# Fitting an antibody to a cold shock domain

A protein surface that mixes exposed aromatic rings with charged side chains poses an awkward chemical problem. Covering the rings is favorable, but doing so can strip water from the neighboring charges, which then need new partners. The site considered here, on a cold shock domain-containing protein from a Chloroflexota bacterium, has this mixture: phenylalanines on beta strands, with lysines and arginines close by.

Target sequence: MLDSGRSQPGQGTPRKRSSAGDNFAKELATDVAQNGTIKRLVMDRGFGFLSGEDGKEYFFHRSSVEGSFEGLQEGQKVSFDVEASAPKGPRASRVRVA

Starting antibody variable domains: VH: QVQLQESGPGLVKPSETLSLTCTVSGFSVSSYSFHWVRQAPGKGLEWLGVIHEDGSTNYNTPFTSRLTISVDTSKNQFSLKLSSVTAADTAVYYCARDGTGELAHWGQGTLVTVSS VL: EIVLTQSPDFQSVTPKEKVTITCRASQSVEGGLHWYQQKPDQSPKLLIHHIFLLESGIPSRFSGSGSGTDFTLTINSLEAEDAATYYCQQSLDDIWTFGQGTKLEIK

Co-folded model of the target and the binder:
Amino acid sequence: MLDSGRSQPGQGTPRKRSSAGDNFAKELATDVAQNGTIKRLVMDRGFGFLSGEDGKEYFFHRSSVEGSFEGLQEGQKVSFDVEASAPKGPRASRVRVA
Amino acid sequence: QVQLQESGPGLVKPSETLSLTCTVSGFSVSSYSFHWVRQAPGKGLEWLGVIHEDGSTNYNTPFTSRLTISVDTSKNQFSLKLSSVTAADTAVYYCARDGTGELAHWGQGTLVTVSS
Amino acid sequence: EIVLTQSPDFQSVTPKEKVTITCRASQSVEGGLHWYQQKPDQSPKLLIHHIFLLESGIPSRFSGSGSGTDFTLTINSLEAEDAATYYCQQSLDDIWTFGQGTKLEIK
């Protein structure tokens, strides 16, 4: 079953994502995984920044770290997901030691 | 060097559509999210909306029925259209590039006056 | 919607004084709180991002602090060129908001 339809765009409509009326729409918005490197940690505030392989900088909050945020170090290699819908700029999720 | 430049008519009649373009140089318009912000004379900054890399948009609630933000990758530009304008839409309009939630790069702004 | 309320709306200040401007958020902004300076007839200029991180090229007399819902911009020794309007902005929510602004004028 190939499907995964994609719900289509409720842009401009608050709180809603519209369903698509295309042939057989896939529904699933999927985060994109990639590797990166921790660039800066703000330990006392619980957030940090990393560089992805795509050359972009990403923000992450400690709540998005799998395992211990306090165990992370600047320069450390990590794996992370890019949130499929990022209305507040590039933000990493599921940050985990590579 | 990153640069953004707003352009468009400085005068728009009531009930018509305000149309502005932001020309981007130093990087591809498809690589970042871009915002429109306006400022009525003597007033504060008002966020209007954003267009993301994938073409999706999000608009501030009062503007959802009147605002369209779009991108033209062939010209490295993104645009704002605001329909059914009134005198309350008189403002300086800025385009800006998103970083990780902060706006470090702004255009110089363009004044649009809505008047008969 | 996350409301940002700045205080004061206006302050008349003397050069060399320490100046503080506050921004109160109606809910936590998770580090997504930023400060801008705007001089007459100019675009806003980013000063501080993510609460306390100084933007490149901004003088070190500017600093940011705060946590939770209460944030402060500090100018440690005011210069005449710092006469401007200052805004806070949050980037946590789908709908971004600015504070109403704080205008500093030189006495």
């Amino acid at each position: 079953m190939l499907d995964s339809g994609r719900s289509q765009p409720g842009q401009g409509t608050p709180r809603k994502r519209s369903s698509a009326g295309d042939n057989f729409a896939k529904e699933l918005a999927t985060d994109v995984a990639q590797n990166g490197t921790i660039k800066r940690l703000v330990m006392d505030r619980g957030f940090g920044f990393l560089s992805g392989e795509d050359g972009k900088e990403y923000f992450f909050h400690r709540s998005s770290v799998e395992g211990s945020f306090e165990g992370l170090q600047e320069g450390q290699k990590v794996s992370f997901d890019v949130e499929a819908s990022a209305p507040k700029g590039p933000r990493a999720s599921r940050v985990r030691v590579a | 060097q990153v640069q953004l430049q707003e352009s468009g008519p400085g005068l728009v009649k009531p009930s018509e559509t305000l149309s502005l373009t932001c020309t981007v140089s130093g990087f591809s318009v498809s690589s970042y999210s871009f915002h429109w912000v306006r400022q009525a004379p003597g007033k504060g900054l008002e966020w209007l909306g954003v267009i993301h890399e994938d073409g999706s948009t999000n608009y501030n609630t009062p503007f959802t029925s009147r605002l369209t933000i779009s991108v033209d990758t062939s010209k490295n530009q993104f645009s704002l259209k605001l329909s059914s304008v009134t005198a309350a839409d008189t403002a300086v309009y800025y385009c800006a590039r998103d970083g990780t939630g902060e706006l470090a790069h702004w255009g110089q702004g363009t004044l649009v006056t809505v008047s008969s | 919607e996350i409301v940002l309320t700045q205080s004061p709306d206006f302050q008349s200040v003397t050069p060399k004084e320490k100046v503080t401007i506050t921004c109160r958020a109606s809910q936590s902004v998770e580090g997504g709180l930023h400060w801008y300076q705007q001089k007459p007839d100019q675009s806003p200029k980013l000063l501080i991002h993510h609460i306390f991180l100084l933007e490149s090229g901004i003088p070190s007399r500017f600093s940011g602090s705060g946590s939770g819902t209460d944030f402060t911009l500090t100018i440690n020794s005011l210069e005449a060129e710092d006469a401007a309007t200052y805004y806070c902005q949050q980037s946590l929510d789908d709908i971004w908001t600015f504070g109403q602004g704080t205008k500093l004028e030189i006495k």

All structures and changes in binding described here come from computation, not experiment. Antibody residues carry HC for the heavy chain or LC for the light chain, and residues without a prefix belong to the target. Numbering runs sequentially along each chain. Each candidate is made from the best design so far, the incumbent, and compared with it.

Candidate 1. LC G32F is predicted to be harmful. The glycine, in the first light-chain binding loop (CDR-L1), has no steady target contact, and with phenylalanine there the complex cannot be modelled reliably. The ring may be hard to accommodate in these surroundings.

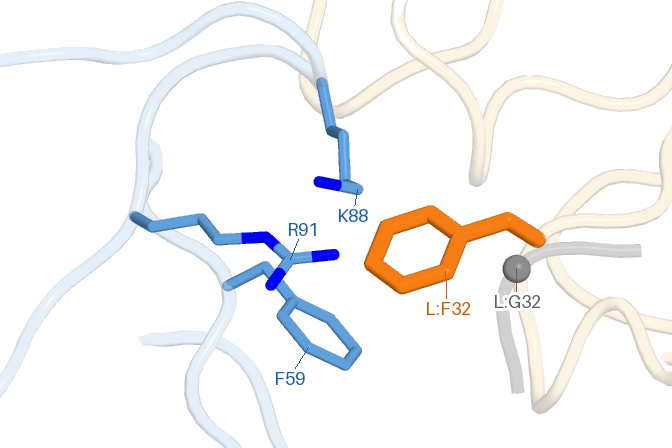
LC G32F is shown with the old side chain in gray, the new one in orange, and target F59, K88 and R91 in blue. Dashes in these pictures mark polar contacts in a single prediction; the text goes by what most predictions agree on, which may be fewer bonds.

Candidate 2. HC S31Q comes out as harmless in the prediction, but offers no gain and is not kept. The CDR-H1 serine makes a backbone hydrogen bond to K56, whereas glutamine only grazes that lysine in a shifted pose. The bond appears dispensable.

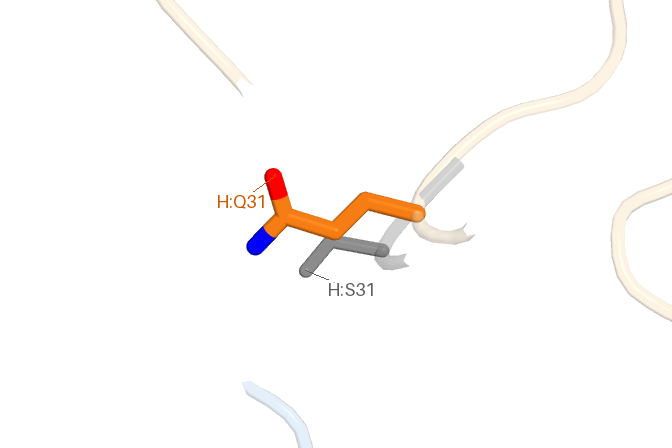
HC S31Q is shown with no target residue near enough to draw.

Candidate 3. The prediction for LC E30N is harmful. This CDR-L1 glutamate rests against H61 and forms a salt bridge with R91. The variant has no trustworthy pose, but a neutral asparagine cannot supply that charge pairing, which plausibly explains the loss.

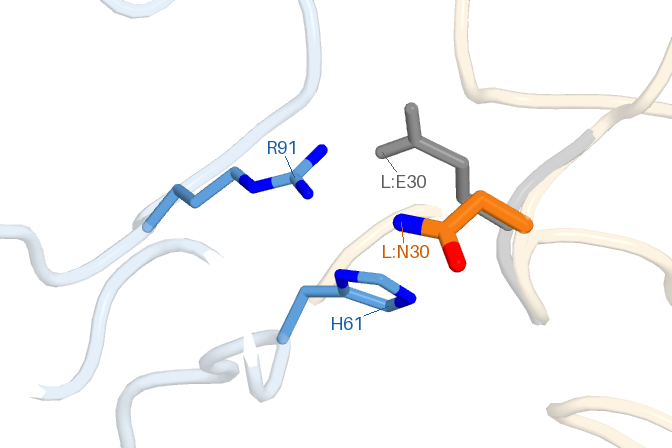
LC E30N is overlaid on the earlier pose, beside target H61 and R91.

Candidate 4. Together, LC L53D and LC L92T are predicted to be harmful. LC L53 in CDR-L2 lies against R40 and F49, while LC L92 in CDR-L3 makes a backbone hydrogen bond to K88. Neither replacement can be placed with confidence. Burying a carboxylate against F49 could be costly, though either mutation may be responsible.

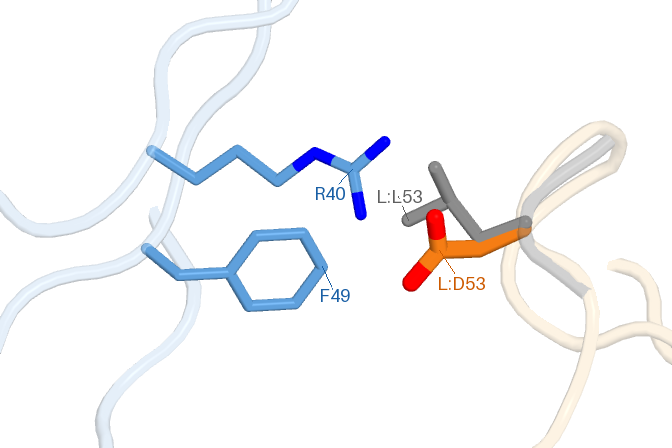
LC L53D is overlaid on the earlier pose, near target R40 and F49.

Candidate 5. Combining LC G32F with LC F52I is predicted to be helpful, and both enter the incumbent. The new LC F32 ring meets F59. In CDR-L2, the old phenylalanine touches V42 and R45, while isoleucine keeps only R45. The pose shifts, bringing LC L53 against V42 and HC Y32 against K56. Since LC G32F alone is unfavorable, the smaller residue at LC 52 may let the antibody settle where the new ring fits.

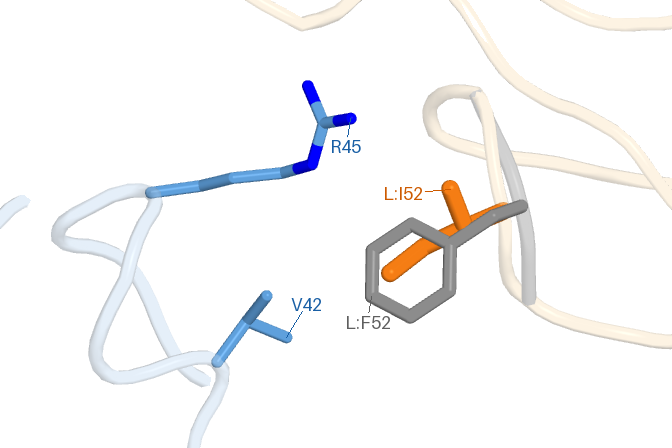
LC F52I appears with target V42 and R45, the old binder overlaid on the new pose.

Candidate 6. HC T100Q is a harmful mutation by prediction. In the incumbent, this CDR-H3 threonine nestles against F49, Y58 and F59. Glutamine keeps both phenylalanines and adds a hydrogen bond to the E57 backbone, but loses Y58. A compact, branched side chain seems to suit this spot better than a long, flexible one.

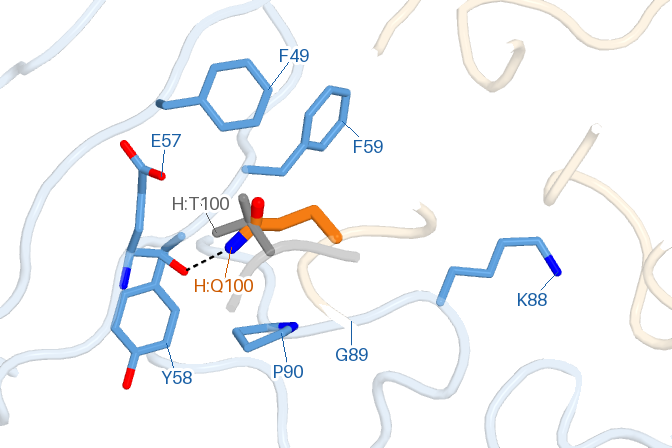
HC T100Q is shown among target residues including F49, E57, Y58 and F59.

Candidate 7. HC D54E is predicted to be harmless, leaving the incumbent in place. The CDR-H2 aspartate hydrogen-bonds to S85, but the longer glutamate finds no lasting partner, and HC Y32 leaves K56 as the pose moves. Neither contact seems to contribute much.

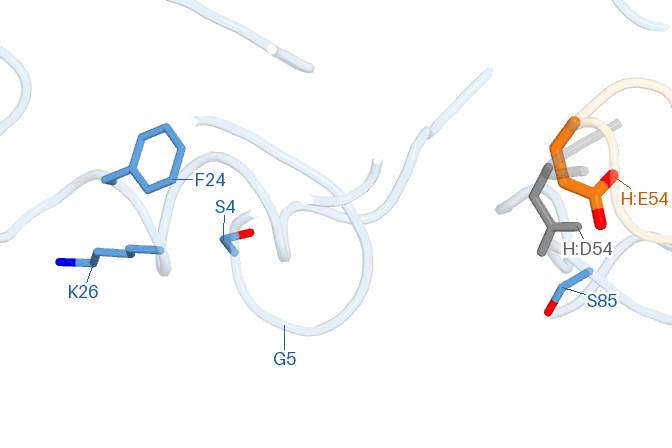
HC D54E appears with target S4, G5, F24, K26 and S85.

Candidate 8. The pair LC I51N and LC I52F is predicted to be very harmful. Both isoleucines lean on R45, and the variant yields no dependable pose. It gives up a nonpolar side chain at LC 51 and recreates candidate 1's combination of phenylalanines at LC 32 and LC 52. Either could matter.

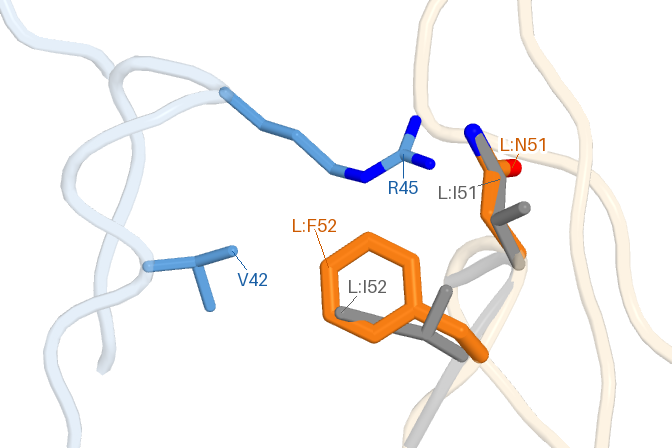
LC I51N and LC I52F are overlaid on the earlier pose, beside target V42 and R45.

Candidate 9. A harmful effect is predicted for HC E53T. The CDR-H2 glutamate forms a salt bridge with K56, while the shorter, neutral threonine makes no steady contact. HC Y32 also slips off K56 in the altered pose. That slip is tolerated in candidate 7, so the missing charge pair is the likelier cause.

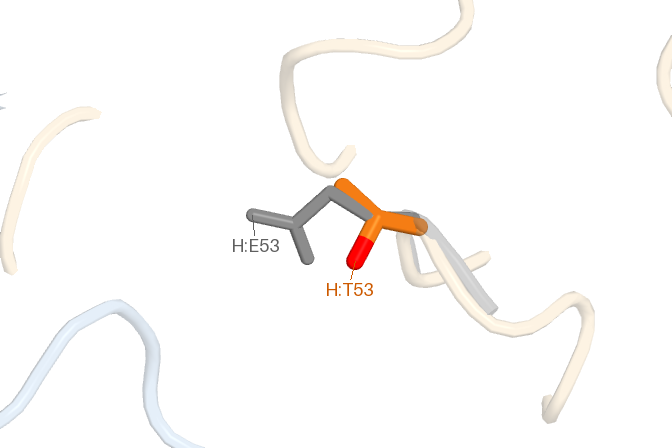
HC E53T is shown with the old binder overlaid on the new pose and no target residue in range.

Candidate 10. LC H50W with LC L92T is expected to be strongly harmful. LC H50 in CDR-L2 touches F47, F49 and F59, and LC L92 contacts K88. No reliable pose emerges afterward. Tryptophan may be too bulky for the histidine's niche, but its effect cannot be separated from the threonine's.

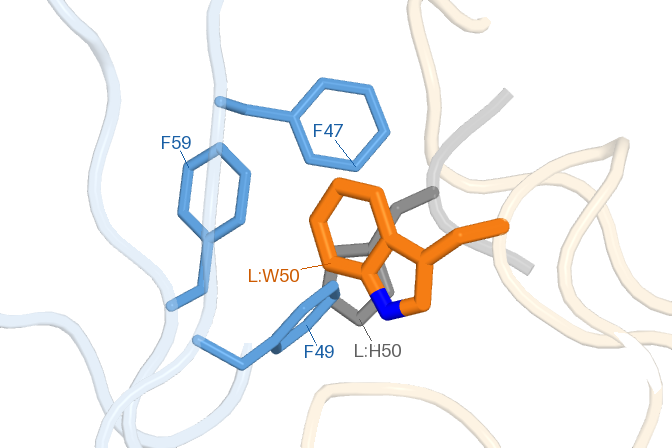
LC H50W is shown with target F47, F49 and F59.

Candidate 11. LC G31D is predicted to be helpful and is carried forward. Where glycine has no steady contact, this CDR-L1 aspartate forms a salt bridge with R45 on the target's helix and rests against F47. The pose adjusts, adding packing of LC L53 with F47 and HC E53 with K56. These gains apparently outweigh losing the HC Y32 contact with K56 and the backbone hydrogen bonds from HC S31 to K56 and LC L92 to K88.

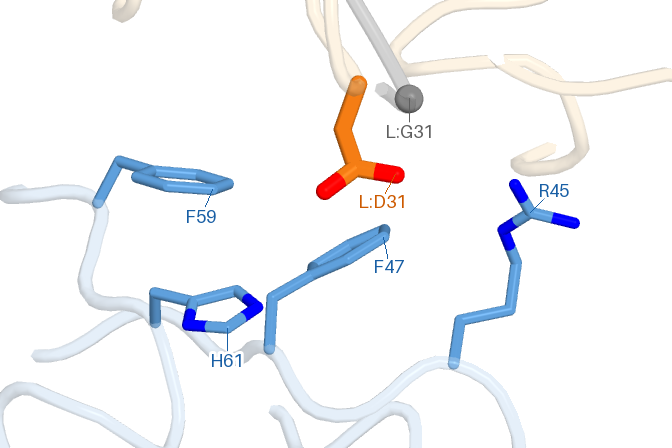
LC G31D appears beside target R45, F47, F59 and H61.

Candidate 12. For LC H50I, the predicted effect is severely harmful. Of the histidine's partners F47, F49 and F59, isoleucine retains only F47, and the shifted pose pulls HC T100 away from E57 and Y58. A flat ring probably fits this aromatic cluster in a way that a branched aliphatic group cannot.

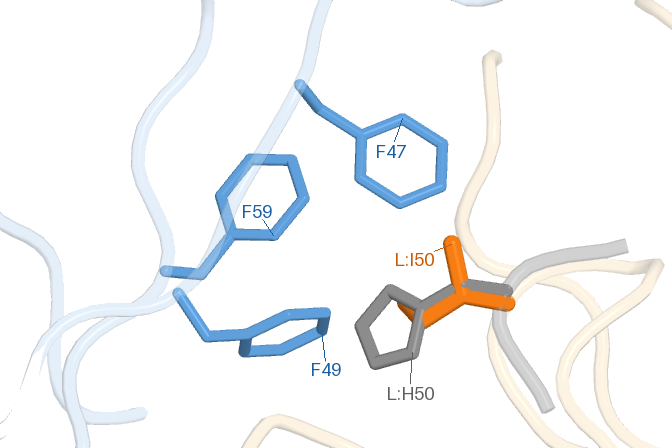
LC H50I is shown against target F47, F49 and F59.

Candidate 13. LC H49K plus LC L92D is predicted to be harmless, with no advantage to carry forward. The framework histidine only brushes R40 and F49, whereas lysine forms a salt bridge with E57. At LC 92, a glancing contact with K88 becomes a backbone hydrogen bond. As the pose moves, HC E53 loses its packing with K56 and HC T100 with E57, perhaps cancelling the gains.

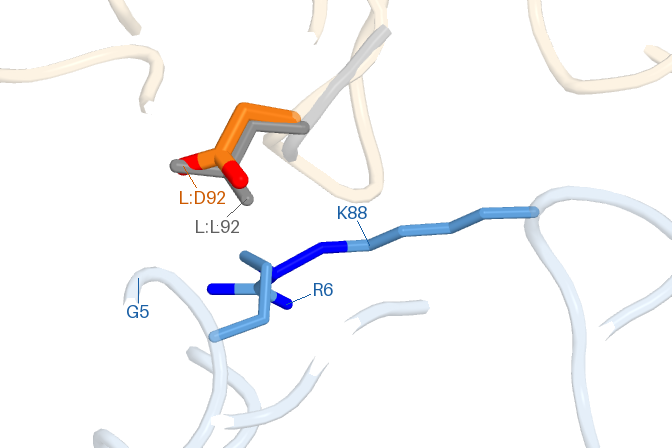
LC L92D appears with target G5, R6 and K88, the old binder overlaid on the new pose.

Candidate 14. On its own, LC H49K is also harmless by prediction, and the incumbent stands. The E57 salt bridge again replaces faint contacts with R40 and F49, while HC E53 loses its packing with K56. The new charge pair may only just repay the cost of shedding water.

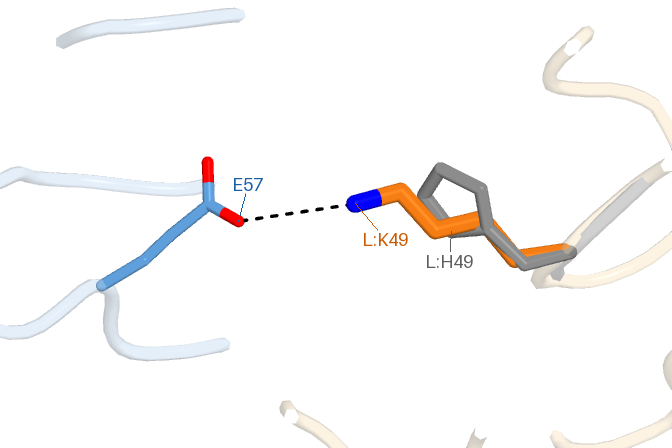
LC H49K appears with target E57, the old binder overlaid on the new pose.

Candidate 15. LC L53F is predicted to be very harmful. Phenylalanine touches the same residues as leucine: R40, V42, F47 and F49. The pose shifts, restoring the backbone hydrogen bonds of HC S31 and LC L92 while removing packing of HC E53 with K56 and HC T100 with E57. These contacts do not explain so large a loss, though the rigid ring may fit less comfortably.

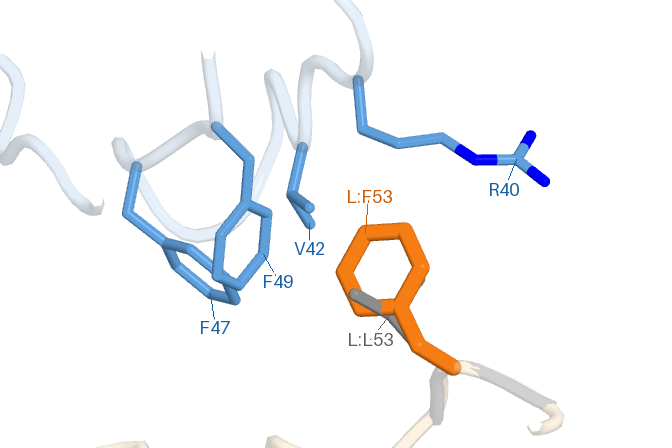
LC L53F is shown with target R40, V42, F47 and F49, the old binder overlaid on the new pose.

Candidate 16. Making HC E53A and HC T100E together is computed to be highly harmful. The incumbent pairs HC E53 with K56 and sets HC T100 against F49, E57 and Y58, but the variant's pose is uncertain. Alanine cannot keep the salt bridge, and the new glutamate may repel E57, so both could contribute.

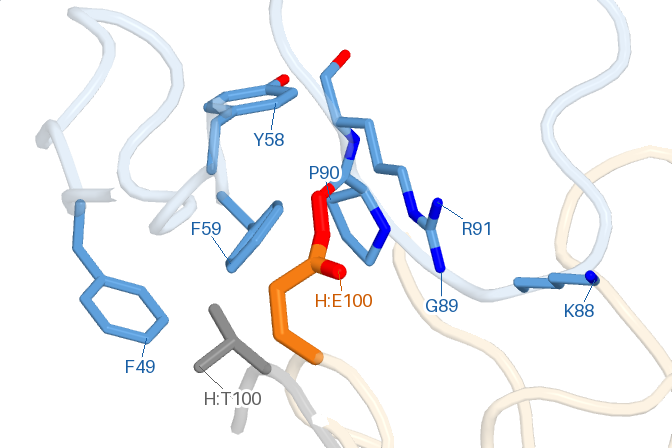
HC T100E is shown among target residues including F49, Y58, F59 and R91.

Candidate 17. HC G101F is predicted to be very helpful and joins the incumbent. The CDR-H3 glycine has no steady partner, whereas phenylalanine lies against F59 and the loop residues G89, P90 and R91. In the new pose, HC H52 moves from P87 to K88, which also gains a salt bridge from HC D54 and a hydrogen bond from HC S56. Packing of HC E53 with K56 and HC T100 with E57 is lost. The benefit probably reflects both the newly covered surface and the closer engagement of K88.

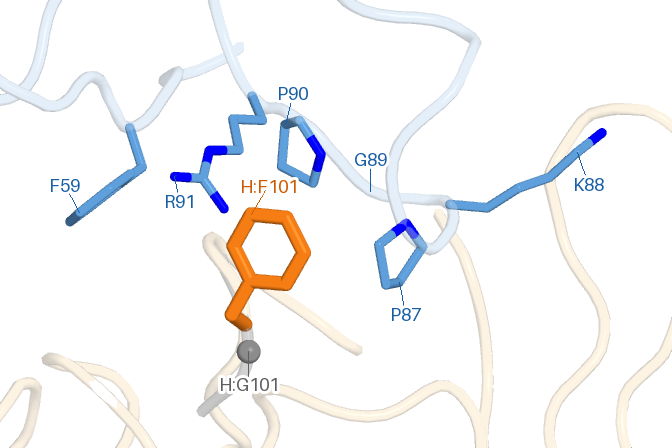
HC G101F appears with target F59 and P87 through R91, the old binder overlaid on the new pose.

Candidate 17 is the best design overall. It carries LC G31D, LC G32F, LC F52I and HC G101F, has a confidently modelled interface, and is predicted to bind far better than the start.

Final sequences: VH: QVQLQESGPGLVKPSETLSLTCTVSGFSVSSYSFHWVRQAPGKGLEWLGVIHEDGSTNYNTPFTSRLTISVDTSKNQFSLKLSSVTAADTAVYYCARDGTFELAHWGQGTLVTVSS VL: EIVLTQSPDFQSVTPKEKVTITCRASQSVEDFLHWYQQKPDQSPKLLIHHIILLESGIPSRFSGSGSGTDFTLTINSLEAEDAATYYCQQSLDDIWTFGQGTKLEIK

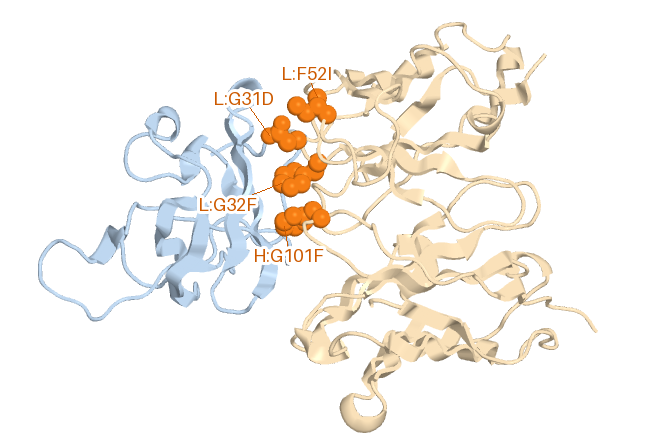
The final complex shows the target in pale blue and the antibody in pale orange, with side chains that differ from the start as orange spheres.

At the center of this site, the predictions favor covering F47, F49 and F59 with side chains of closely matched shape: histidine at LC 50, leucine at LC 53, compact threonine at HC 100 and phenylalanine at HC 101. A further ring at LC 32 is favored when LC 52 is isoleucine, but not when it is phenylalanine.

Around that center, they favor acidic residues facing the target's positive charges, with LC D31 at R45, HC E53 at K56 and, at least in the starting pose, LC E30 at R91. The final model also sets LC I51 and LC I52 against R45 and pairs HC D54 with K88. Not every salt bridge pays, since reaching E57 from LC 49 brings no predicted gain.

The predictions argue against neutralizing HC E53 or LC E30, lengthening HC T100, enlarging LC L53 or trading the LC H50 ring for a branched side chain. They favor keeping those residues and adding contacts at LC 31 and HC 101, where glycines leave nearby target surface unused.